# Nanobody edits at a helical face of a Jeotgalibaca RNase H domain

Target, an RNase H type-1 domain-containing protein from Jeotgalibaca: MIRLFIDGGSNPKKQCSSIGILLINNGRQTQIGQKLANYVDNHQAEYLALIKSLELLIENELTEQLILCHSDSKMLVDAVNKHYTSNDKYKYLLEKLLSLLQHFSNFHLKWISEKENRGAHELAKQALYSK

Starting nanobody (VHH): QVQLVESGGGLVQPGRSLRLSCAASGYTLRRSGMAWYRQAPGKQRELVASIVGRGFTDYADSVKGRFTISRDNGKNTVYLQMNSLKPEDTAVYYCNVGSGDYWGQGTQVTVSS

Predicted structure:
């Protein structure tokens, strides 16, 4: 069983964006903070955090496990669970996510509060201002 | 600095083929998900093909059996082989690194009599 926590970071004033990923696999933690080369809004960063997570899981051949993914983005959670977004700005990201998800046997995405997502949040925040 | 440069677009007749290339610099493609998107005039950008890992590929239904995505890690380049081209394939084609949201400038493909 894999527990996955994701968050996006974005600072419009400084024009920087980031992603944070906390992956727990049988008690072992993988922590990823990544600054993005281009500014994206906070919602785009949330999508990209999940995209990166799924690509890493595919690359490591972990698609057959039970995956419990947690996000504090209601918009992301709703869009992925409904397979639909009315916002054209995010449609290309949702298409990518749904394409990747076809290869997962047992993936679940749950909304959690920001207070419950502090690990991924700190990873995104630290990366946001990294060199 | 990540840079993606598309090439290989042009004007072709229906039924013909084109091969698009996306060369990367400042970024090693082997480890990243890569995608081709296209955008026709007046339409939304849509996913055409993607490749992740050791050759996991996916295609839009409209291009399955006609288009093939591939990667040459020695040249740090991703390709889109487009066969049996149709007028509805007319668009600007963009290459994209999914996990970083890096984009090229695009290459025009026009399929017309």
């Amino acid at each position: 069983m894999i527990r996955l926590f994701i968050d996006g970071g974005s600072n419009p004033k400084k024009q920087c964006s980031s992603i944070g990923i906390l992956l727990i696999n049988n008690g072992r933690q993988t922590q990823i903070g990544q600054k993005l080369a281009n500014y994206v809004d906070n919602h785009q960063a949330e999508y990209l955090a999940l995209i990166k997570s799924l690509e890493l899981l595919i690359e490591n051949e972990l698609t057959e496990q039970l995956i419990l993914c947690h996000s504090d983005s209601k918009m992301l959670v709703d869009a992925v669970n409904k397979h639909y977004t009315s916002n054209d700005k995010y449609k290309y990201l949702l298409e990518k996510l749904l394409s990747l998800l076809q290869h997962f046997s047992n993936f679940h995405l749950k909304w959690i509060s920001e207070k419950e997502n502090r690990g991924a949040h700190e990873l995104a925040k630290q990366a946001l201002y990294s060199k | 600095q990540v840079q993606l440069v598309e090439s290989g677009g042009g004007l072709v007749q229906p039924g013909r083929s084109l091969r698009l290339s996306c060369a990367a610099s400042g970024y090693t493609l082997r480890r990243s998900g890569m995608a081709w998107y296209r955008q026709a005039p007046g339409k939304q950008r849509e996913l055409v093909a993607s490749i992740v890992g050791r050759g996991f590929t996916d295609y839009a239904d409209s291009v399955k059996g006609r288009f093939t995505i591939s990667r040459d890690n020695g040249k740090n380049t991703v390709y889109l082989q487009m066969n049996s081209l149709k007028p509805e394939d007319t668009a600007v084609y963009y290459c994209n690194v999914g996990s970083g949201d890096y984009w090229g400038q695009g290459t025009q493909v026009t399929v017309s009599s």

The site was mostly helical, spanning target residues L48 to E59 and D88 to H103, with loops at its edges. The nanobody met it with CDR2, CDR3 and several framework residues. Numbering is sequential along each chain, rather than by an antibody scheme, and both chains can have an S99 and an L100.

All structures and binding changes here came from computational prediction, not measurement. Each mutant was made from the incumbent, the best design up to that point, and compared with it.

## CDR2 contacts and CDR3 position 101

The first mutant was G33K/D58T. In CDR1, G33 had grazed target E55 and K96, while D58 in CDR2 had hydrogen-bonded to target S99. The mutant was a far poorer predicted binder, with no reliable pose. Lysine may have crowded the helices, or threonine may have served target S99 badly.

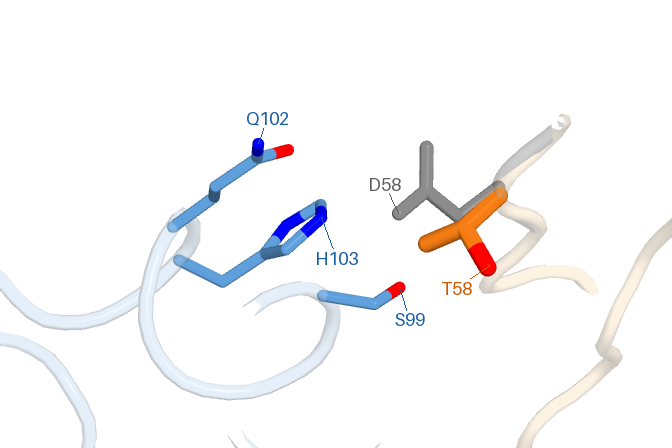
D58T laid onto the earlier design's pose, with the old side chain gray, the new one orange and target S99, Q102 and H103 blue. Each close-up shows one of several predicted models, with close polar atoms joined by dashes; some don't hold up in repeat predictions, and the text doesn't count them.

R54Y/D58Q changed that same aspartate along with CDR2's R54, which had formed a salt bridge with target E61. Far weaker binding was expected, and the complex could not be placed with confidence. Tyrosine cannot supply the charge for that bridge, though glutamine may also have been at fault.

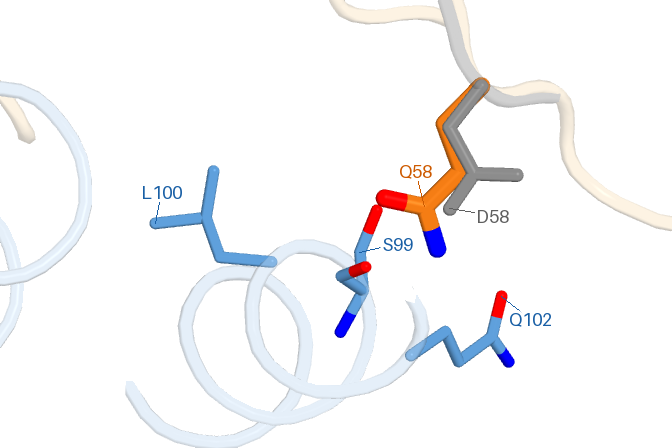
D58Q laid onto the earlier design's pose, near target S99, L100 and Q102.

In R31I/D101E, the CDR1 arginine had only brushed target E59, whereas the CDR3 aspartate had rested against target L48 and hydrogen-bonded to Y92. This too was a much poorer predicted binder. No dependable pose emerged to show which edit mattered.

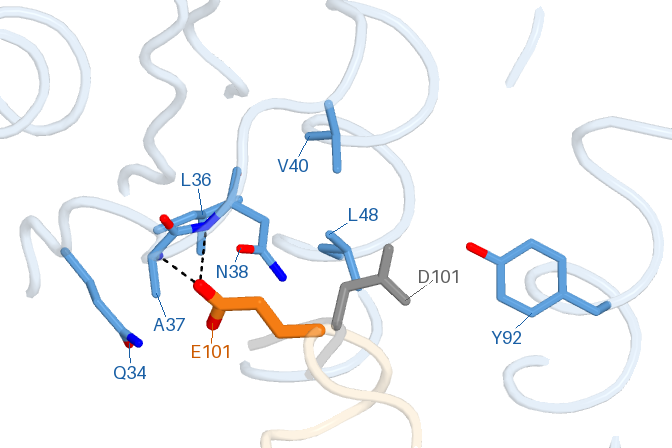
D101E with target L36, A37, L48 and Y92.

F56R/D101E paired the same CDR3 edit with replacement of a CDR2 phenylalanine that had lain against target I58 and H103. It was expected to be a stronger binder and became the incumbent. R56 kept contact with H103, while E101 met target L36 and A37 and hydrogen-bonded to the A37 backbone. Glutamate's extra methylene plausibly brought that loop within reach. D101E was thus compatible with a gain, which cast suspicion on R31I in the previous mutant.

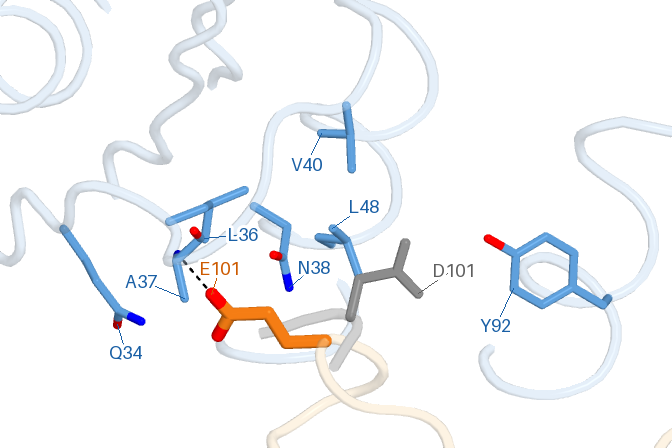
D101E beside target L36, A37, N38 and L48.

## The CDR2 and CDR3 glycines and their neighbours

G53Y/Y102N altered a CDR2 glycine lying close to target I58 and E59, and a CDR3 tyrosine resting on target A37. The result was a poorer predicted binder. Y53 only skimmed E59, and N102 hydrogen-bonded to target N38. The pose shifted: the backbones of binder G33 and G100 gained hydrogen bonds, but R54 lost its E61 salt bridge, and V52 and Q44 lost packing. The new bonds apparently did not repay those losses.

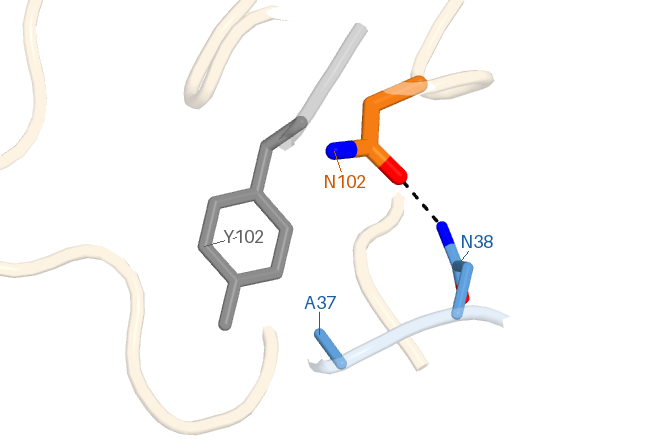
Y102N next to target A37 and N38.

Next came D58W/G100L. In the incumbent, D58 had both touched and hydrogen-bonded to target S99 and H103, while CDR3's G100 had scarcely reached target L48. This mutant was a far better predicted binder, and both edits were carried forward. W58 lay against target S99 and hydrogen-bonded to Q102. Binder L100 nestled among target L48, Y92, L93 and K96. Leucine probably filled a hydrophobic patch that glycine had left uncovered, while tryptophan offered a broad surface with a hydrogen-bond donor. Their shares of the gain could not be separated.

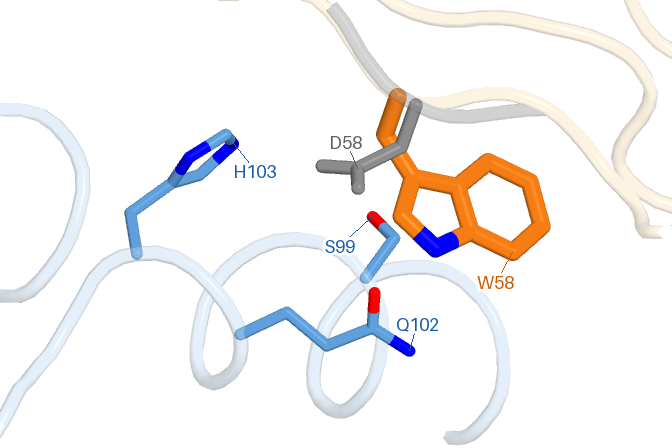
D58W with target S99, Q102 and H103.

V52G/G98D replaced a CDR2 valine seated against target E55, I58 and L100, and a CDR3 glycine whose backbone had hydrogen-bonded to target K52. A much weaker binder was expected, and no credible pose was found. Removing valine would strip away hydrophobic contact, while aspartate could have put negative charge near target E55.

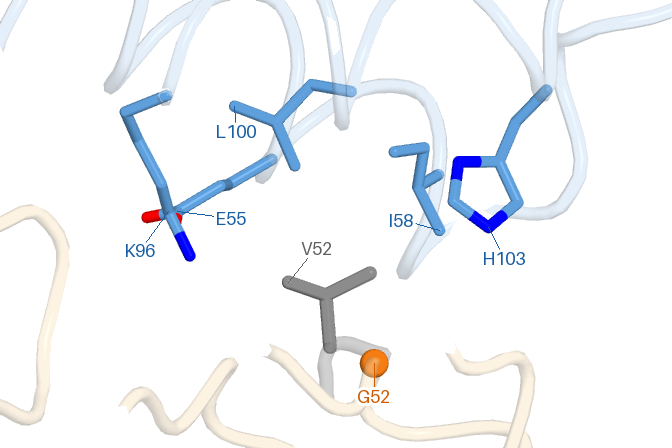
V52G with target E55, I58 and L100.

S99L/Y102H lay wholly in CDR3. Binder S99 had touched target K52 and hydrogen-bonded to E55, and Y102 had covered target A37. The pair made a far poorer predicted binder. L99 contacted target L48 and K52 but could not hydrogen-bond to E55, and H102 found no stable partner. Binder L100 lost L48, and R54 lost packing with E61. The larger residue at 99 may have displaced its neighbour from the patch.

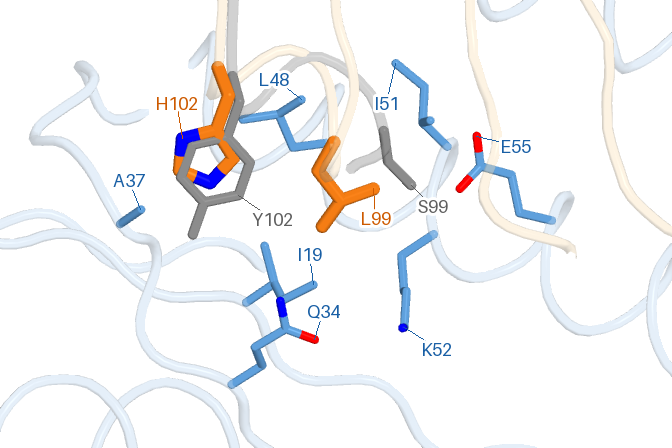
S99L and Y102H with target A37, L48, K52 and E55.

G98L/L100Y changed the glycine bonded to target K52 and the leucine in the L48 patch. This mutant was expected to be a weaker binder. L98 met target K96, including through a backbone hydrogen bond, while Y100 left the patch to touch and hydrogen-bond to target Q34. Binder Y37 and N96 also gained contact with K96, but E101 lost its A37 backbone bond. CDR3 seemed to have rearranged, trading hydrophobic burial for less useful contacts.

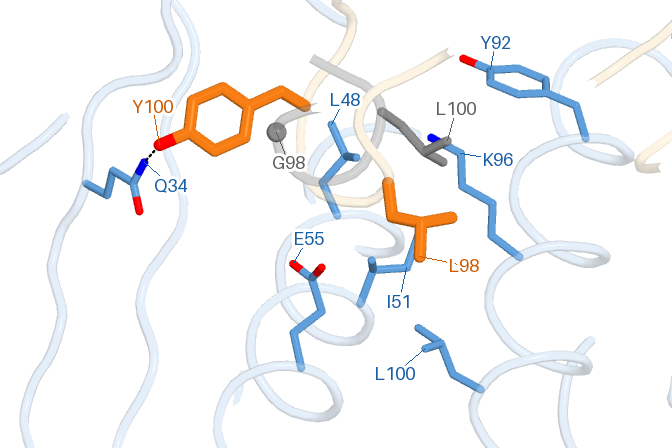
L100Y and G98L with target Q34, L48, Y92 and K96.

## Binder positions 56, 58 and 99

R56S/S99V removed the arginine then lying against target I58 and H103, and the serine bonded to target E55. It was a much poorer predicted binder, lacking a trustworthy pose. Serine may have been too short to cover I58, and valine had no hydroxyl to offer E55.

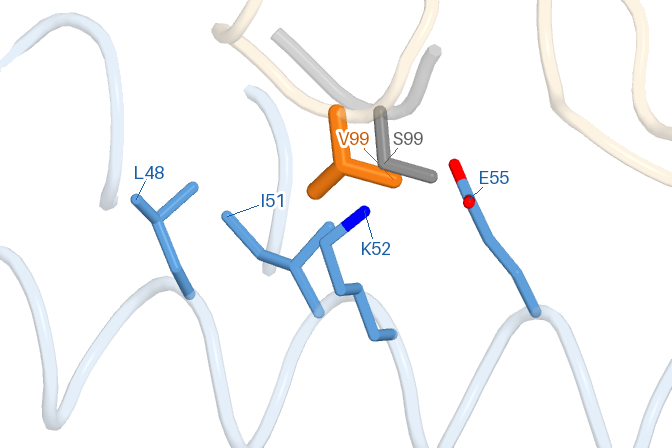
S99V laid onto the earlier design's pose, near target L48, I51, K52 and E55.

With W58S/G98Q, the edits fell on the tryptophan contacting target S99 and Q102 and the glycine bonded to target K52. Expected binding was far weaker. S58 hardly reached target S99. Q98 hydrogen-bonded to target E55 and K96, and E101 picked up Y92, but binder L100 lost L48, Y92 and K96. Added polar bonds apparently could not replace the lost packing.

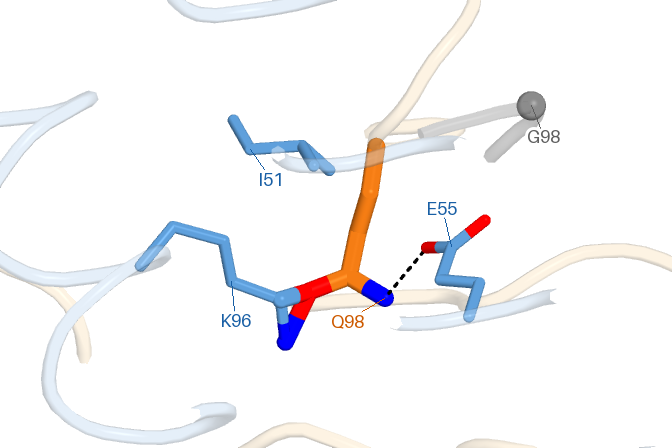
G98Q with target I51, E55 and K96, the old binder laid onto the new pose.

W58N/S99I again replaced that tryptophan, this time with the serine that had bonded to target E55. The mutant was expected to be a much weaker binder. Yet N58 hydrogen-bonded to target Q102, H103 and the S99 backbone, and I99 sat against target I51 and K52. Losing the indole surface, the serine hydroxyl or both probably outweighed these contacts.

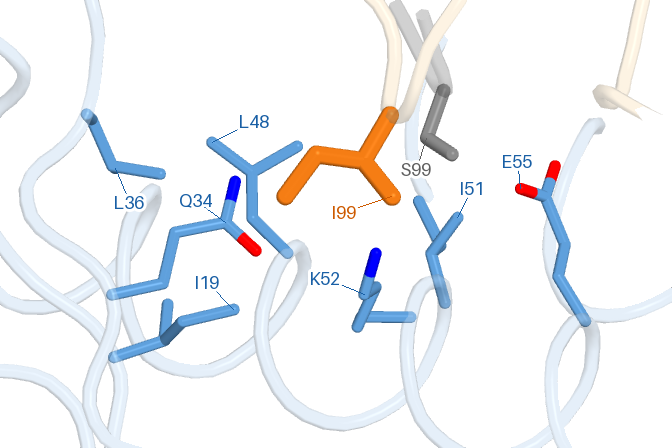
S99I with target L48, I51, K52 and E55.

## The CDR1 rim and the helix contacts

R30G/M34S edited CDR1, where R30 had made no lasting target contact and M34 had just grazed target K96. It was a better predicted binder and took over as incumbent. G30 still had no partner, and S34 remained marginal to K96, so the contacts did not explain the gain. An indirect effect on loop shape was possible.

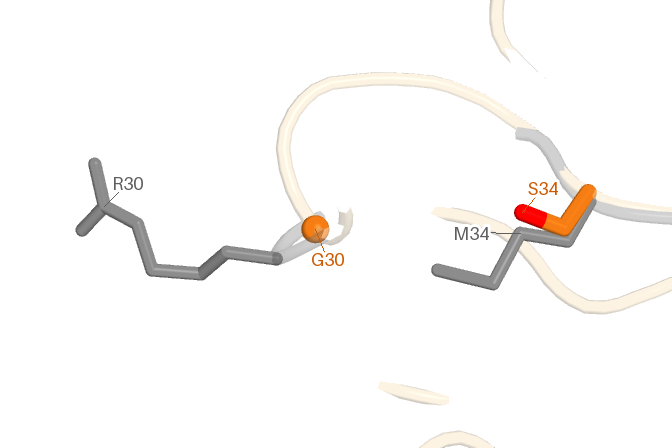
M34S and R30G, with no target residue close enough to be drawn.

In S50A/S99H, CDR2's S50 had lightly touched target K96 and S99, while binder S99 had touched target K52 and bonded to E55. The prediction was of a far poorer binder, without a reliable pose. Histidine can hydrogen-bond, so its bulk may have been the problem, as with the other replacements at 99. S50A could not be cleared either.

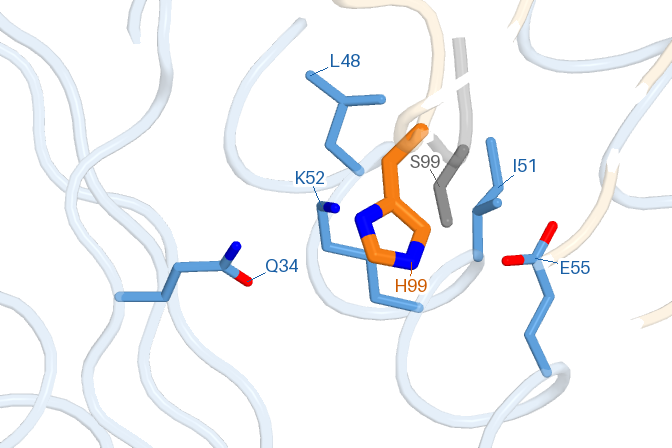
S99H laid onto the earlier design's pose, near target I51, K52 and E55.

V52L/T57P changed the valine against target E55, I58 and L100, and a CDR2 threonine at the fringe of target H103. Predicted binding was about the same, and the incumbent stayed. L52 kept E55 and I58, while P57 made no persistent contact. R54 gained packing and backbone hydrogen bonds with target E59, but R56 lost a hydrogen bond it had acquired to target T63. These changes may have cancelled out.

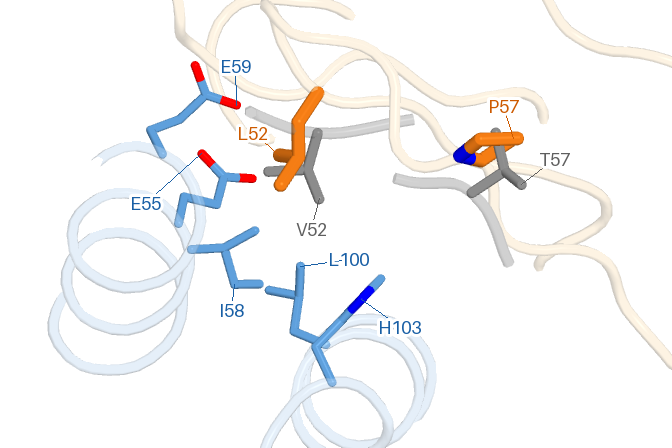
V52L and T57P with target E55, I58, L100 and H103.

G98S/L100V returned to CDR3, where G98 by then only brushed target K52 and the leucine lay against target L48, Y92 and K96. A far weaker binder was expected. S98 hydrogen-bonded to target E55, but binder S99 and the G33 backbone lost their bonds to it, and R56 lost T63. V100 merely skirted target Q34 and the L36 to N38 loop, while E101 moved onto L48 and Y92. Valine may have been too short for the patch, or a side chain at 98 may have reshaped the loop.

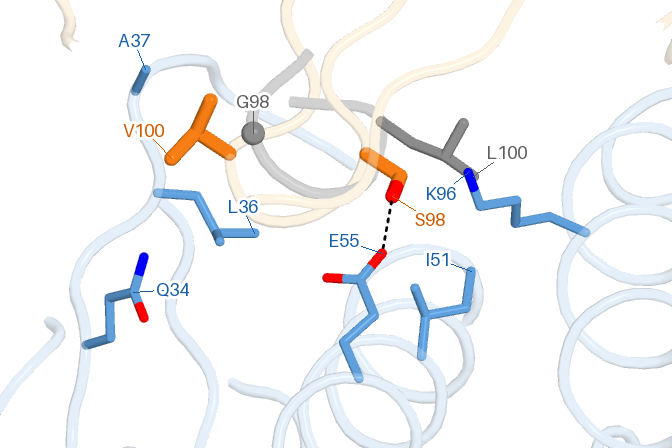
L100V and G98S with target Q34, L36, A37 and E55, the old binder laid onto the new pose.

A35G/R56H replaced a CDR1 alanine in faint contact with target K96, and the arginine that touched target I58 and H103 and bonded to T63. It was neither a better nor a poorer predicted binder, and was not kept. G35 had no steady partner, H56 retained only I58, and V52 lost target L100. The arginine's charge and T63 bond therefore seemed dispensable here.

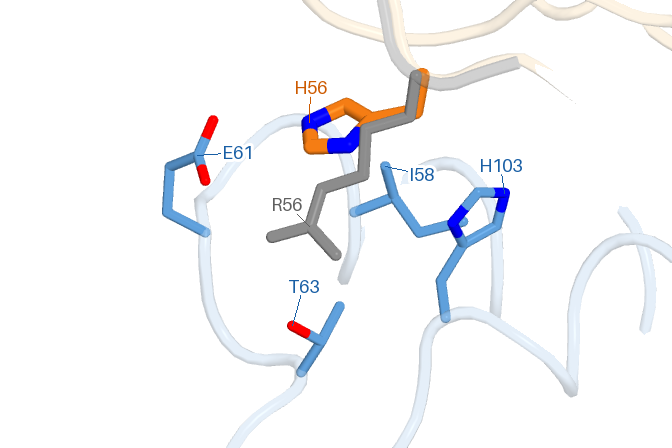
R56H with target I58, T63 and H103.

## The assembled interface

The best design, R30G/M34S/F56R/D58W/G100L/D101E, was a far better predicted binder than the start and had a confidently modelled interface.

Its sequence: QVQLVESGGGLVQPGRSLRLSCAASGYTLGRSGSAWYRQAPGKQRELVASIVGRGRTWYADSVKGRFTISRDNGKNTVYLQMNSLKPEDTAVYYCNVGSLEYWGQGTQVTVSS

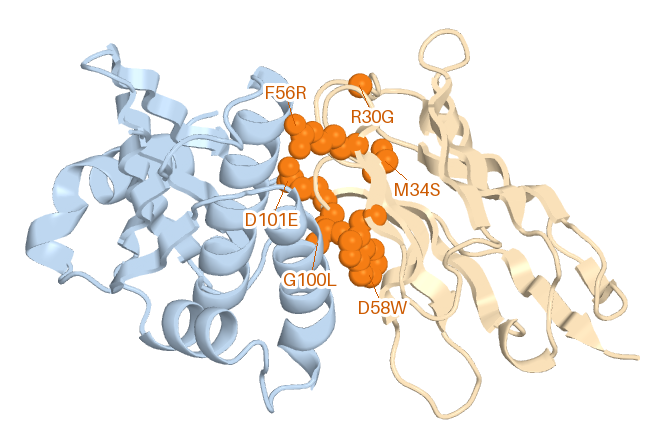
The whole final complex, with the target pale blue, the binder pale orange and side chains that differ from the start as orange spheres.

## What this target wants

Edits always came in pairs, so preferences at single positions remain inferences. In CDR3, the predictions favored leucine at binder 100, against target L48, Y92 and K96, preceded by a small glycine and serine at 98 and 99, the serine bonding to target E55. They also favored E101, which finally bonded to the target's A37 and N38 backbone and formed a salt bridge with K52, and Y102 over target A37.

In CDR2, they favored valine or leucine at 52 against target I58, arginine at 54 for E61, arginine or histidine at 56, and tryptophan at 58 by target S99 and Q102. Framework Y37, Q44, L47 and W103 held target D88, Y92 and E95 but were never varied.

The predictions argued against any side chain tried at binder 98, bulk at 99, tyrosine or valine at 100, and smaller polar residues at 58. Extra hydrogen bonds repeatedly failed to rescue mutants that gave up hydrophobic packing.